# Reshaping a nanobody against a TetR/AcrR family regulator

A phenylalanine projects from one of the target's helices, offering a broad aromatic face amid aliphatic and charged neighbours. The target is a TetR/AcrR family transcriptional regulator C-terminal domain-containing protein from Roseobacteraceae, and the binder is a 115-residue nanobody. All structures and binding outcomes described here are computed, and none has been measured.

Target sequence: MIERNCVMAPVPYDADRDLKAQLVDALEQSVIVITDKETLGLNRMVNAELLRDLDRAQAFYAELTTHNYPITQLIAGAMEAGTMRKADPSYAASQLLGLVKTFFFWPVYLLGERQDTSGIMEDCVNMFLSHYAADKEAAQ

Starting nanobody: EVQLVESGGGLVQAGESLRLSCAASGSIENFYLVGWYRQPPGKQREGVAAISSNGIEFYAESVKGRFAISKANAKNTVYLQMNSLRPEDTAVYYCKVYEYGDSYWGQGTQVTVSS

The two are predicted to dock like this:
């Protein structure tokens, strides 16, 4: 019970909602959480130590990798439902999070810069779904 | 929702020690990180120490070697042992718990270190 309850609650796939809308909503909520000012400051303190100590970094992140991310569970549900083509949900989530973090996390985290992000979340999700949406594959 | 209550603050002389407690209304085993923050007079709140769910400890450079974070899961309490206190450690100290998707603050406890 201990470490499984320390990660974000799952975000279940809702077959009655548009897939893009669900992905955008889940990612926007995640960005709010990870870019909260005090959370960023604590994260900087933590990673300053971890960058200097590979053994501690491995121990810290090994525990975190046993937890499901909310976006991974949403993606897995969409793949199971057939609205996304089947693939490894964790790998797909990593690809999507990489795109999103480039614009919404790293500039704030490393440089303290809040950029105009109008339309960028939709662009990230559109790029992701251009590869993973089942309907795109069927239309060709 | 989790409620957090900090205690153990007070007025001390430079070089003395204090132990802060942060008591949670729910199980602290559910949090991936628990942190202590402080807000010095006229400054922004800053992270001081943190402890992960599996007990890995982190410290700001300014307190490393002087402060020690710990937790007692059976008491749902996180502690900050503050040794060799300096006037620049004067601040309101807050605990914050991180559950993925949510985080919660305590109301703070004043620590004043006189020279």
């Amino acid at each position: 019970m201990i470490e499984r309850n320390c990660v974000m609650a799952p975000v279940p796939y809702d077959a009655d909602r548009d897939l893009k809308a669900q992905l955008v909503d889940a990612l926007e909520q995640s960005v709010i959480v990870i870019t909260d000012k005090e959370t960023l400051g604590l994260n900087r303190m933590v990673n300053a130590e971890l960058l200097r100590d590979l053994d501690r970094a491995q121990a810290f992140y090994a525990e975190l990798t046993t937890h499901n991310y909310p976006i991974t569970q949403l993606i897995a549900g969409a793949m199971e439902a057939g609205t996304m083509r089947k693939a490894d949900p964790s790998y797909a989530a990593s690809q999507l999070l990489g795109l999103v973090k480039t614009f919404f996390f790293w500039p704030v985290y490393l440089l303290g810069e809040r950029q105009d992000t109008s339309g960028i979340m939709e662009d990230c999700v559109n790029m992701f779904l251009s590869h993973y949406a089942a309907d795109k594959e069927a239309a060709q | 929702e989790v409620q957090l209550v900090e205690s153990g603050g007070g007025l001390v002389q430079a070089g003395e020690s204090l132990r802060l407690s942060c008591a949670a209304s729910g199980s602290i085993e559910n949090f991936y990180l628990v942190g202590w923050y402080r807000q010095p007079p006229g400054k922004q709140r800053e992270g001081v120490a943190a402890i992960s769910s599996n007990g890995i400890e982190f410290y700001a450079e300014s307190v490393k070697g002087r402060f020690a974070i710990s937790k007692a899961n059976a008491k749902n309490t996180v502690y900050l042992q503050m040794n060799s206190l300096r006037p620049e450690d004067t601040a309101v100290y807050y605990c914050k718990v991180y559950e993925y998707g949510d985080s919660y603050w305590g109301q703070g406890t004043q620590v004043t270190v006189s020279s």

Numbering runs sequentially along each chain and follows no antibody scheme. The phenylalanine is target F60, and the nanobody covers it with S52, I56 and F58 of CDR2. Binder L33, Y37 and Y98 gather around target L42, while binder K96 forms a salt bridge with target D36. Each round mutates the best design so far, called the template, and is judged against it.

## Round 1: Y98->F and D102->A

With Y98->F and D102->A in CDR3, the modelled interface improves. Without its hydroxyl, ring 98 keeps target L42 but leaves target T39, which now hydrogen bonds to binder K96. Aspartate 102 has no stable partner, whereas alanine meets the nonpolar target V7. The pose also shifts, and neither mutation can be credited alone. Both enter the template.

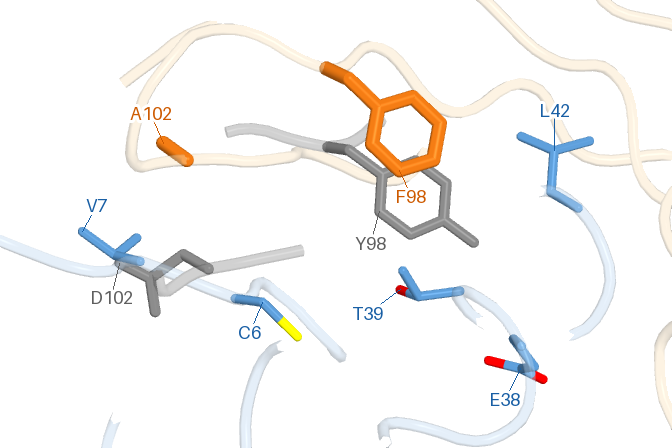
Y98->F and D102->A near target V7, T39 and L42, with old side chains in gray, new ones in orange and target residues in blue. Throughout, dashed lines are the polar contacts of just the one model drawn; some don't hold up in repeat predictions, and the text doesn't count them.

## Round 2: S52->N and Y100->K

Combining S52->N in CDR2 with Y100->K in CDR3 lowers predicted affinity. Asparagine still rests on target F60, but lysine reaches only target H67, where tyrosine also covers target L64. Either reduced packing at 100 or extra bulk at 52 could be responsible. The template stays as it is.

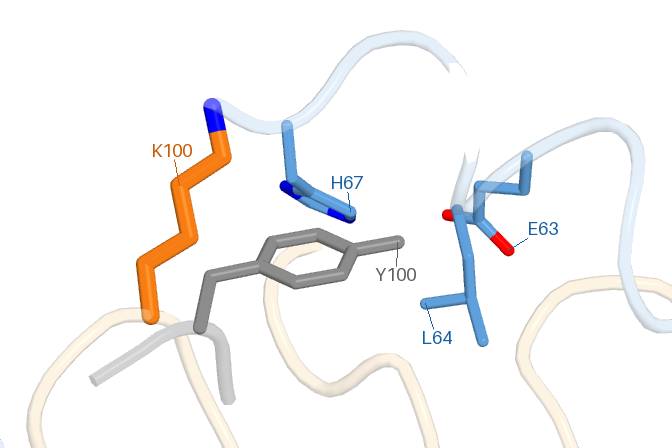
Y100->K beside target E63, L64 and H67.

## Round 3: I56->L and Y100->P

The design carrying I56->L and Y100->P ranks about level with the template. Leucine covers target A59 and F60 just as its isomer does. Proline gives up the tyrosine's contacts with target L64 and H67 and only grazes target N68, which suggests that an aromatic ring is dispensable here. Neither mutation is kept.

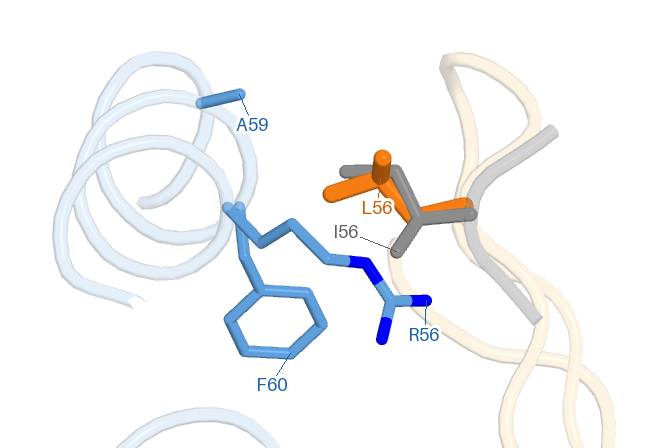
I56->L beside target R56, A59 and F60.

## Round 4: S53->K and Y100->R

Two basic substitutions, S53->K and Y100->R, leave predicted affinity essentially unchanged. The serine's side-chain hydrogen bond to target E63 gives way to one from the lysine's backbone. Arginine lies against target N68 and Y69 instead of L64 and H67. These appear to be even trades, and the template stands.

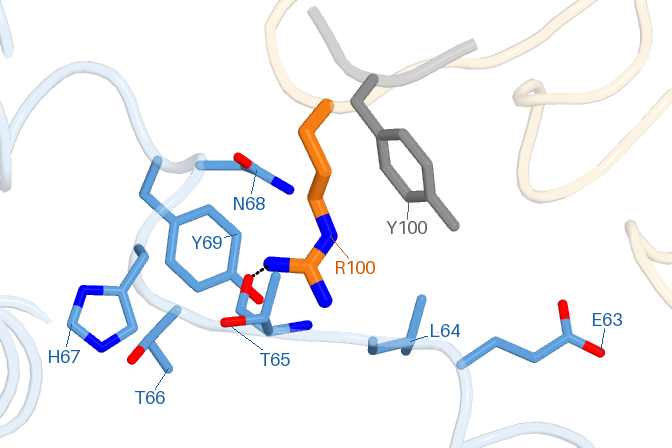
Y100->R along the target stretch from E63 to Y69.

## Round 5: L33->Y and F58->Y

After L33->Y in CDR1 and F58->Y in CDR2, the nanobody is predicted to bind far more weakly. No reliable pose emerges, so only the old contacts offer clues. Binder F58 nestles among target V46, E49, L50 and F60, where a hydroxyl could be costly to bury. Binder L33 skims target L42, V46 and F60, and a ring may not fit there. Both mutations are discarded.

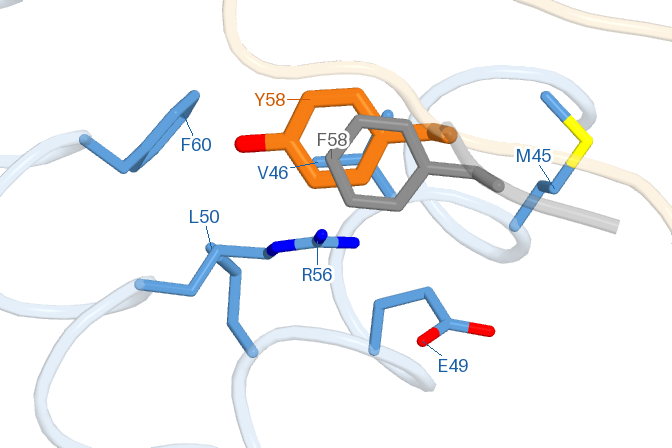
F58->Y with target V46, E49, L50 and F60.

## Round 6: Y32->I and N54->K

Introducing Y32->I in CDR1 and N54->K in CDR2 raises predicted affinity. Tyrosine 32 touches only target L64, while the branched isoleucine fits against target F60, L64 and H67. Residue 54 loses its hydrogen bond to the backbone of target A59, but keeps its packing against target E63 and bonds to it through its own backbone.

Nearby, binder S52 gains a hydrogen bond to target E63, binder N30 gains one to target H67, and binder L33 meets target F60. The two loops seem to settle more closely onto the helix. Both mutations join the template.

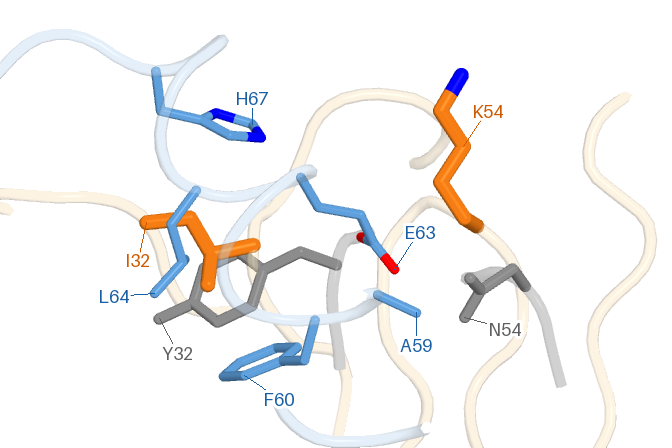
Y32->I and N54->K with target A59, F60, E63, L64 and H67.

## Round 7: S53->N and Y100->L

The pair S53->N and Y100->L makes little difference to the ranking. Residue 53 keeps its backbone hydrogen bond to target E63 but loses the side-chain one. Tyrosine 100 now lies on target H67, N68 and Y69, and leucine covers the same stretch, apparently as an adequate substitute. Neither is carried forward.

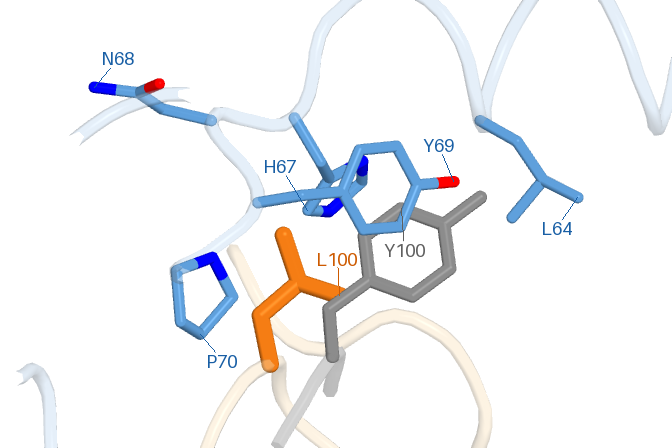
Y100->L beside target H67, N68 and Y69.

## Round 8: A102->L and Y104->F

With A102->L and Y104->F, the nanobody is expected to bind about as well as before. Leucine retains the alanine's contact with target V7, while ring 104 moves from target V7 to R4. Binder A60 picks up target M45, but losses elsewhere include the backbone bond between binder G101 and target M8. The template is retained.

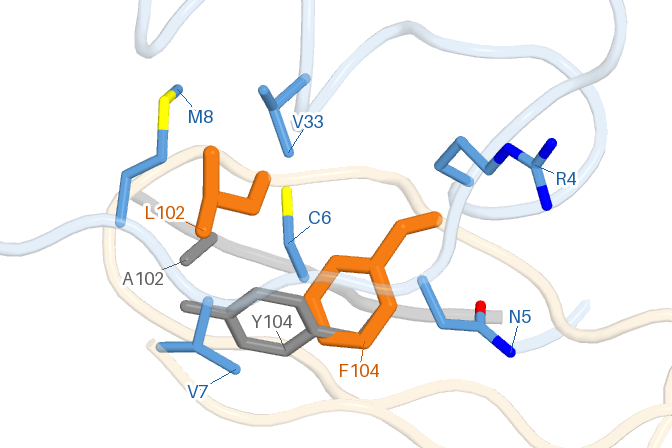
A102->L and Y104->F near target R4, V7 and M8.

## Round 9: A102->D

Restoring the original aspartate through A102->D has no clear effect on predicted affinity. The pose shifts, and residue 102 leaves target V7 to sit near the like charge of target D36. A new salt bridge between binder K64 and target E49 may help offset the repulsion. Alanine remains in the template, although it seems inessential in this background.

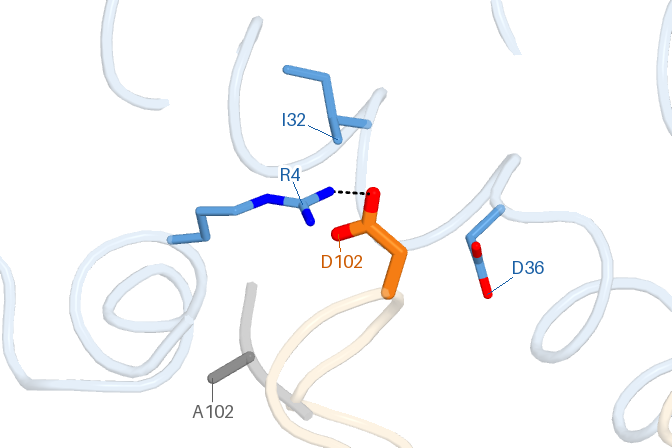
A102->D near target residues R4, I32 and D36, with the old binder laid onto the new pose.

## Round 10: F58->W

The modelled interface deteriorates with F58->W alone. Tryptophan touches the same target residues as phenylalanine and adds a hydrogen bond to the backbone of target V46. However, neighbouring binder Y59 loses its backbone bond to target E49, and binder I32 leaves target H67. The larger ring probably nudges the nanobody out of place, costing more than the new bond returns. Phenylalanine stays.

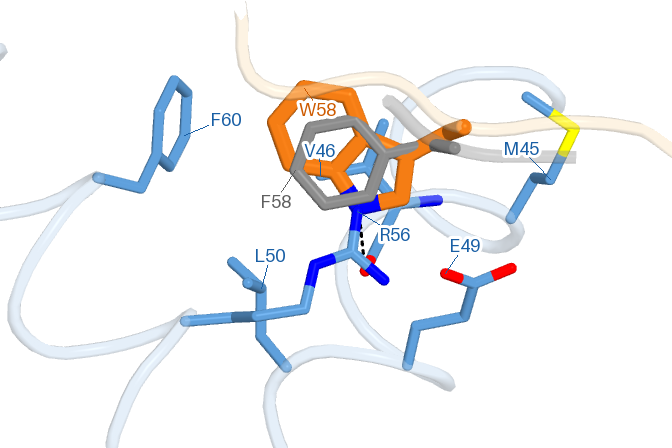
F58->W among target V46, E49, L50, R56 and F60.

## Round 11: Y100->P

On its own, Y100->P gives a design predicted to bind more tightly. Like tyrosine, proline lies against target H67, N68 and Y69, so these contacts do not explain the gain. Its constrained backbone may hold CDR3 in a suitable shape.

In round 3, paired with I56->L on an earlier template, proline scarcely reaches this stretch. Its value thus seems to depend on the surrounding sequence. It now enters the template.

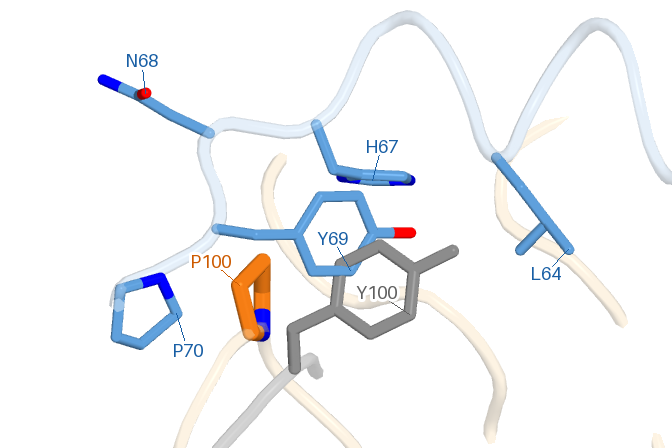
Y100->P beside target H67, N68 and Y69.

## Round 12: S52->D and Y59->H

Predicted affinity falls sharply with S52->D and Y59->H in CDR2. Aspartate still touches target F60, but loses the serine's hydrogen bond to target E63 and brings a negative charge toward it. Binder S53 loses its backbone bond to that glutamate too. Histidine only brushes target M45 and E49, without the tyrosine's backbone bond to the latter. Either disruption could matter, and both mutations are dropped.

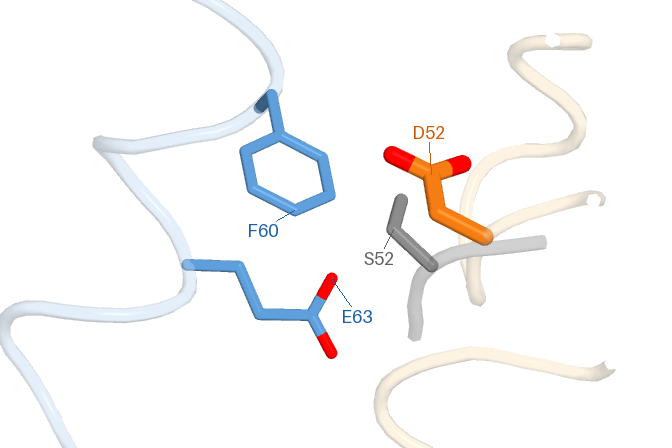
S52->D beside target F60 and E63.

## Round 13: I32->L and A102->W

The variant with I32->L and A102->W is expected to be a weaker binder. Leucine keeps target H67 and adds target L64. Tryptophan abandons target V7 for glancing contacts with target C6, V33 and P70, and the backbone bond between binder S103 and target C6 disappears. The bulky indole may disturb this pairing, though its effect is not isolated. The template is unchanged.

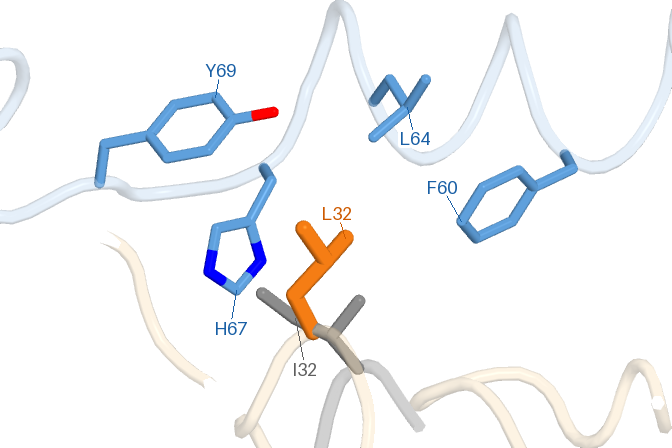
Binder I32->L among target F60, L64, H67 and Y69.

## Round 14: G55->S and I56->L

Together, G55->S and I56->L leave the modelled interface about as good as before. Residue 55 makes no lasting target contact in either form, and leucine again replaces isoleucine against target A59 and F60. This patch appears to accept either aliphatic shape. Neither mutation is adopted.

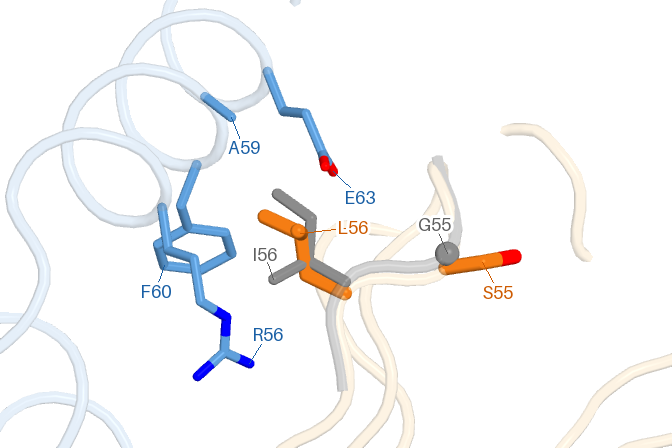
G55->S and I56->L near target R56, A59, F60 and E63.

## Round 15: K54->R and E57->T

Predicted binding holds steady under K54->R and E57->T. Arginine preserves the lysine's packing and backbone bond with target E63, and threonine preserves the glutamate's backbone bond to target R56. Bonds made by the main chain can survive a change of side chain, which plausibly explains the tolerance. The template carries on unaltered.

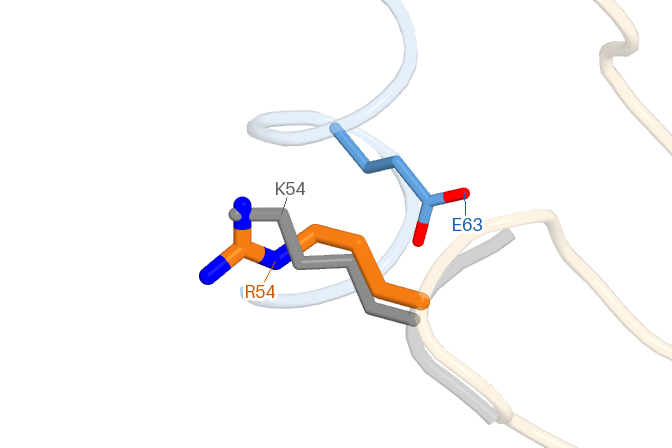
K54->R beside target E63.

## Round 16: S52->V and A102->G

The combination of S52->V and A102->G ranks far lower. Valine touches target F60 and E63 but has no hydroxyl to bond with the glutamate, and binder L33 loses target F60. Glycine gives up target V7 and may loosen CDR3. Every replacement of S52 so far accompanies a decline, which points to the serine, although each comes with a second mutation. This pair is set aside.

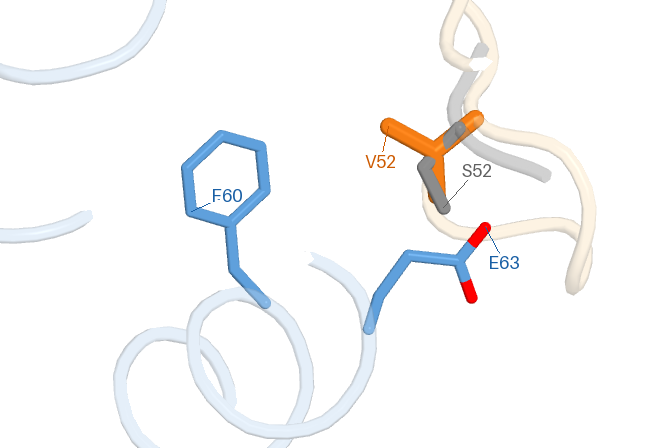
S52->V beside target F60 and E63.

## Round 17: P100->L

With P100->L, the nanobody is predicted to bind more weakly. Leucine holds target H67 and Y69 but not N68, and binder K96 loses its hydrogen bond to target T39. Since leucine and tyrosine appear comparable in round 7, the result supports a role for proline's backbone shape beyond simple hydrophobic contact. Proline is kept.

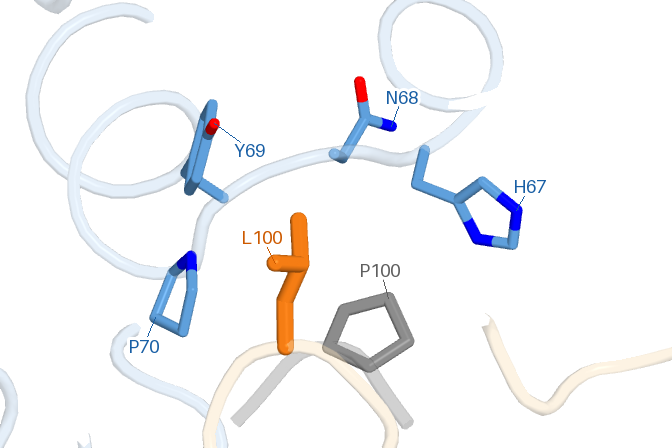
P100->L beside target H67, N68, Y69 and P70.

## Round 18: I32->Y and K54->N

Under the reversions I32->Y and K54->N, the modelled interface deteriorates markedly. Residue 32 moves from target H67 to L64, and residue 54 exchanges target E63 for the backbone of target A59. Binder S52 and S53 each lose a hydrogen bond to target E63, and binder L33 leaves target F60. Much as in round 6, the pair appears to act partly through its neighbours. The template keeps isoleucine and lysine.

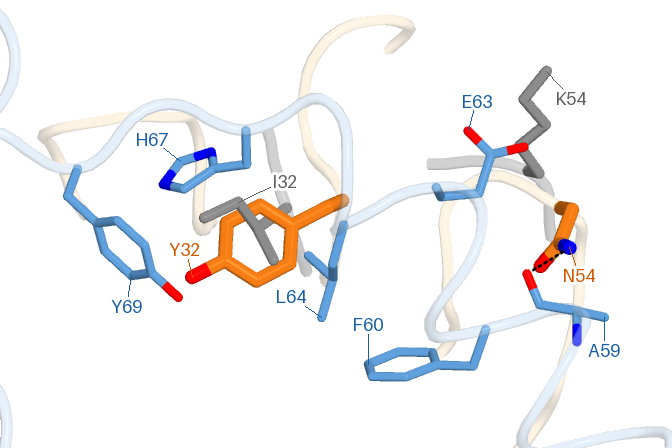
Binder I32->Y and K54->N with target A59, F60, E63, L64 and H67.

## The resulting design

The best design is the template from round 11, carrying Y32->I, N54->K, Y98->F, Y100->P and D102->A. It ranks far higher than the starting nanobody, and its interface is predicted with confidence.

Final sequence: EVQLVESGGGLVQAGESLRLSCAASGSIENFILVGWYRQPPGKQREGVAAISSKGIEFYAESVKGRFAISKANAKNTVYLQMNSLRPEDTAVYYCKVFEPGASYWGQGTQVTVSS

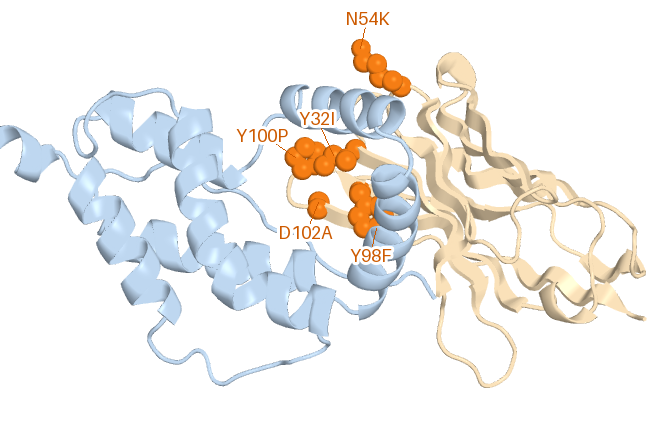
The final complex, with the target in pale blue, the binder in pale orange and side chains that differ from the start as orange spheres.

## What this target wants from a binder

Around target F60, the predictions favor closely fitting nonpolar side chains: phenylalanine at binder position 58, leucine at 33, and isoleucine or leucine at 56. Beside target E63 they favor a small hydrogen-bond donor, serine, at binder position 52, supported by the pairing of isoleucine at 32 with a long basic residue at 54.

In CDR3, the preferred design places phenylalanine 98 on target L42 and proline 100 against target H67 to Y69, while binder G101 and S103 pair with the backbone of target M8 and C6. Binder R45, K64 and K96 form salt bridges with the target's acidic residues, although no mutation tests them.

Binder positions 53, 55, 57, 102 and 104 tolerate some variation without predicted gain. The predictions argue directly against tryptophan at 58 and against trading proline 100 for leucine. With less certainty, because the mutations come in pairs, they also disfavor replacing serine 52, tyrosine at 33 or 58, histidine at 59, and either extreme of size, glycine or tryptophan, at 102.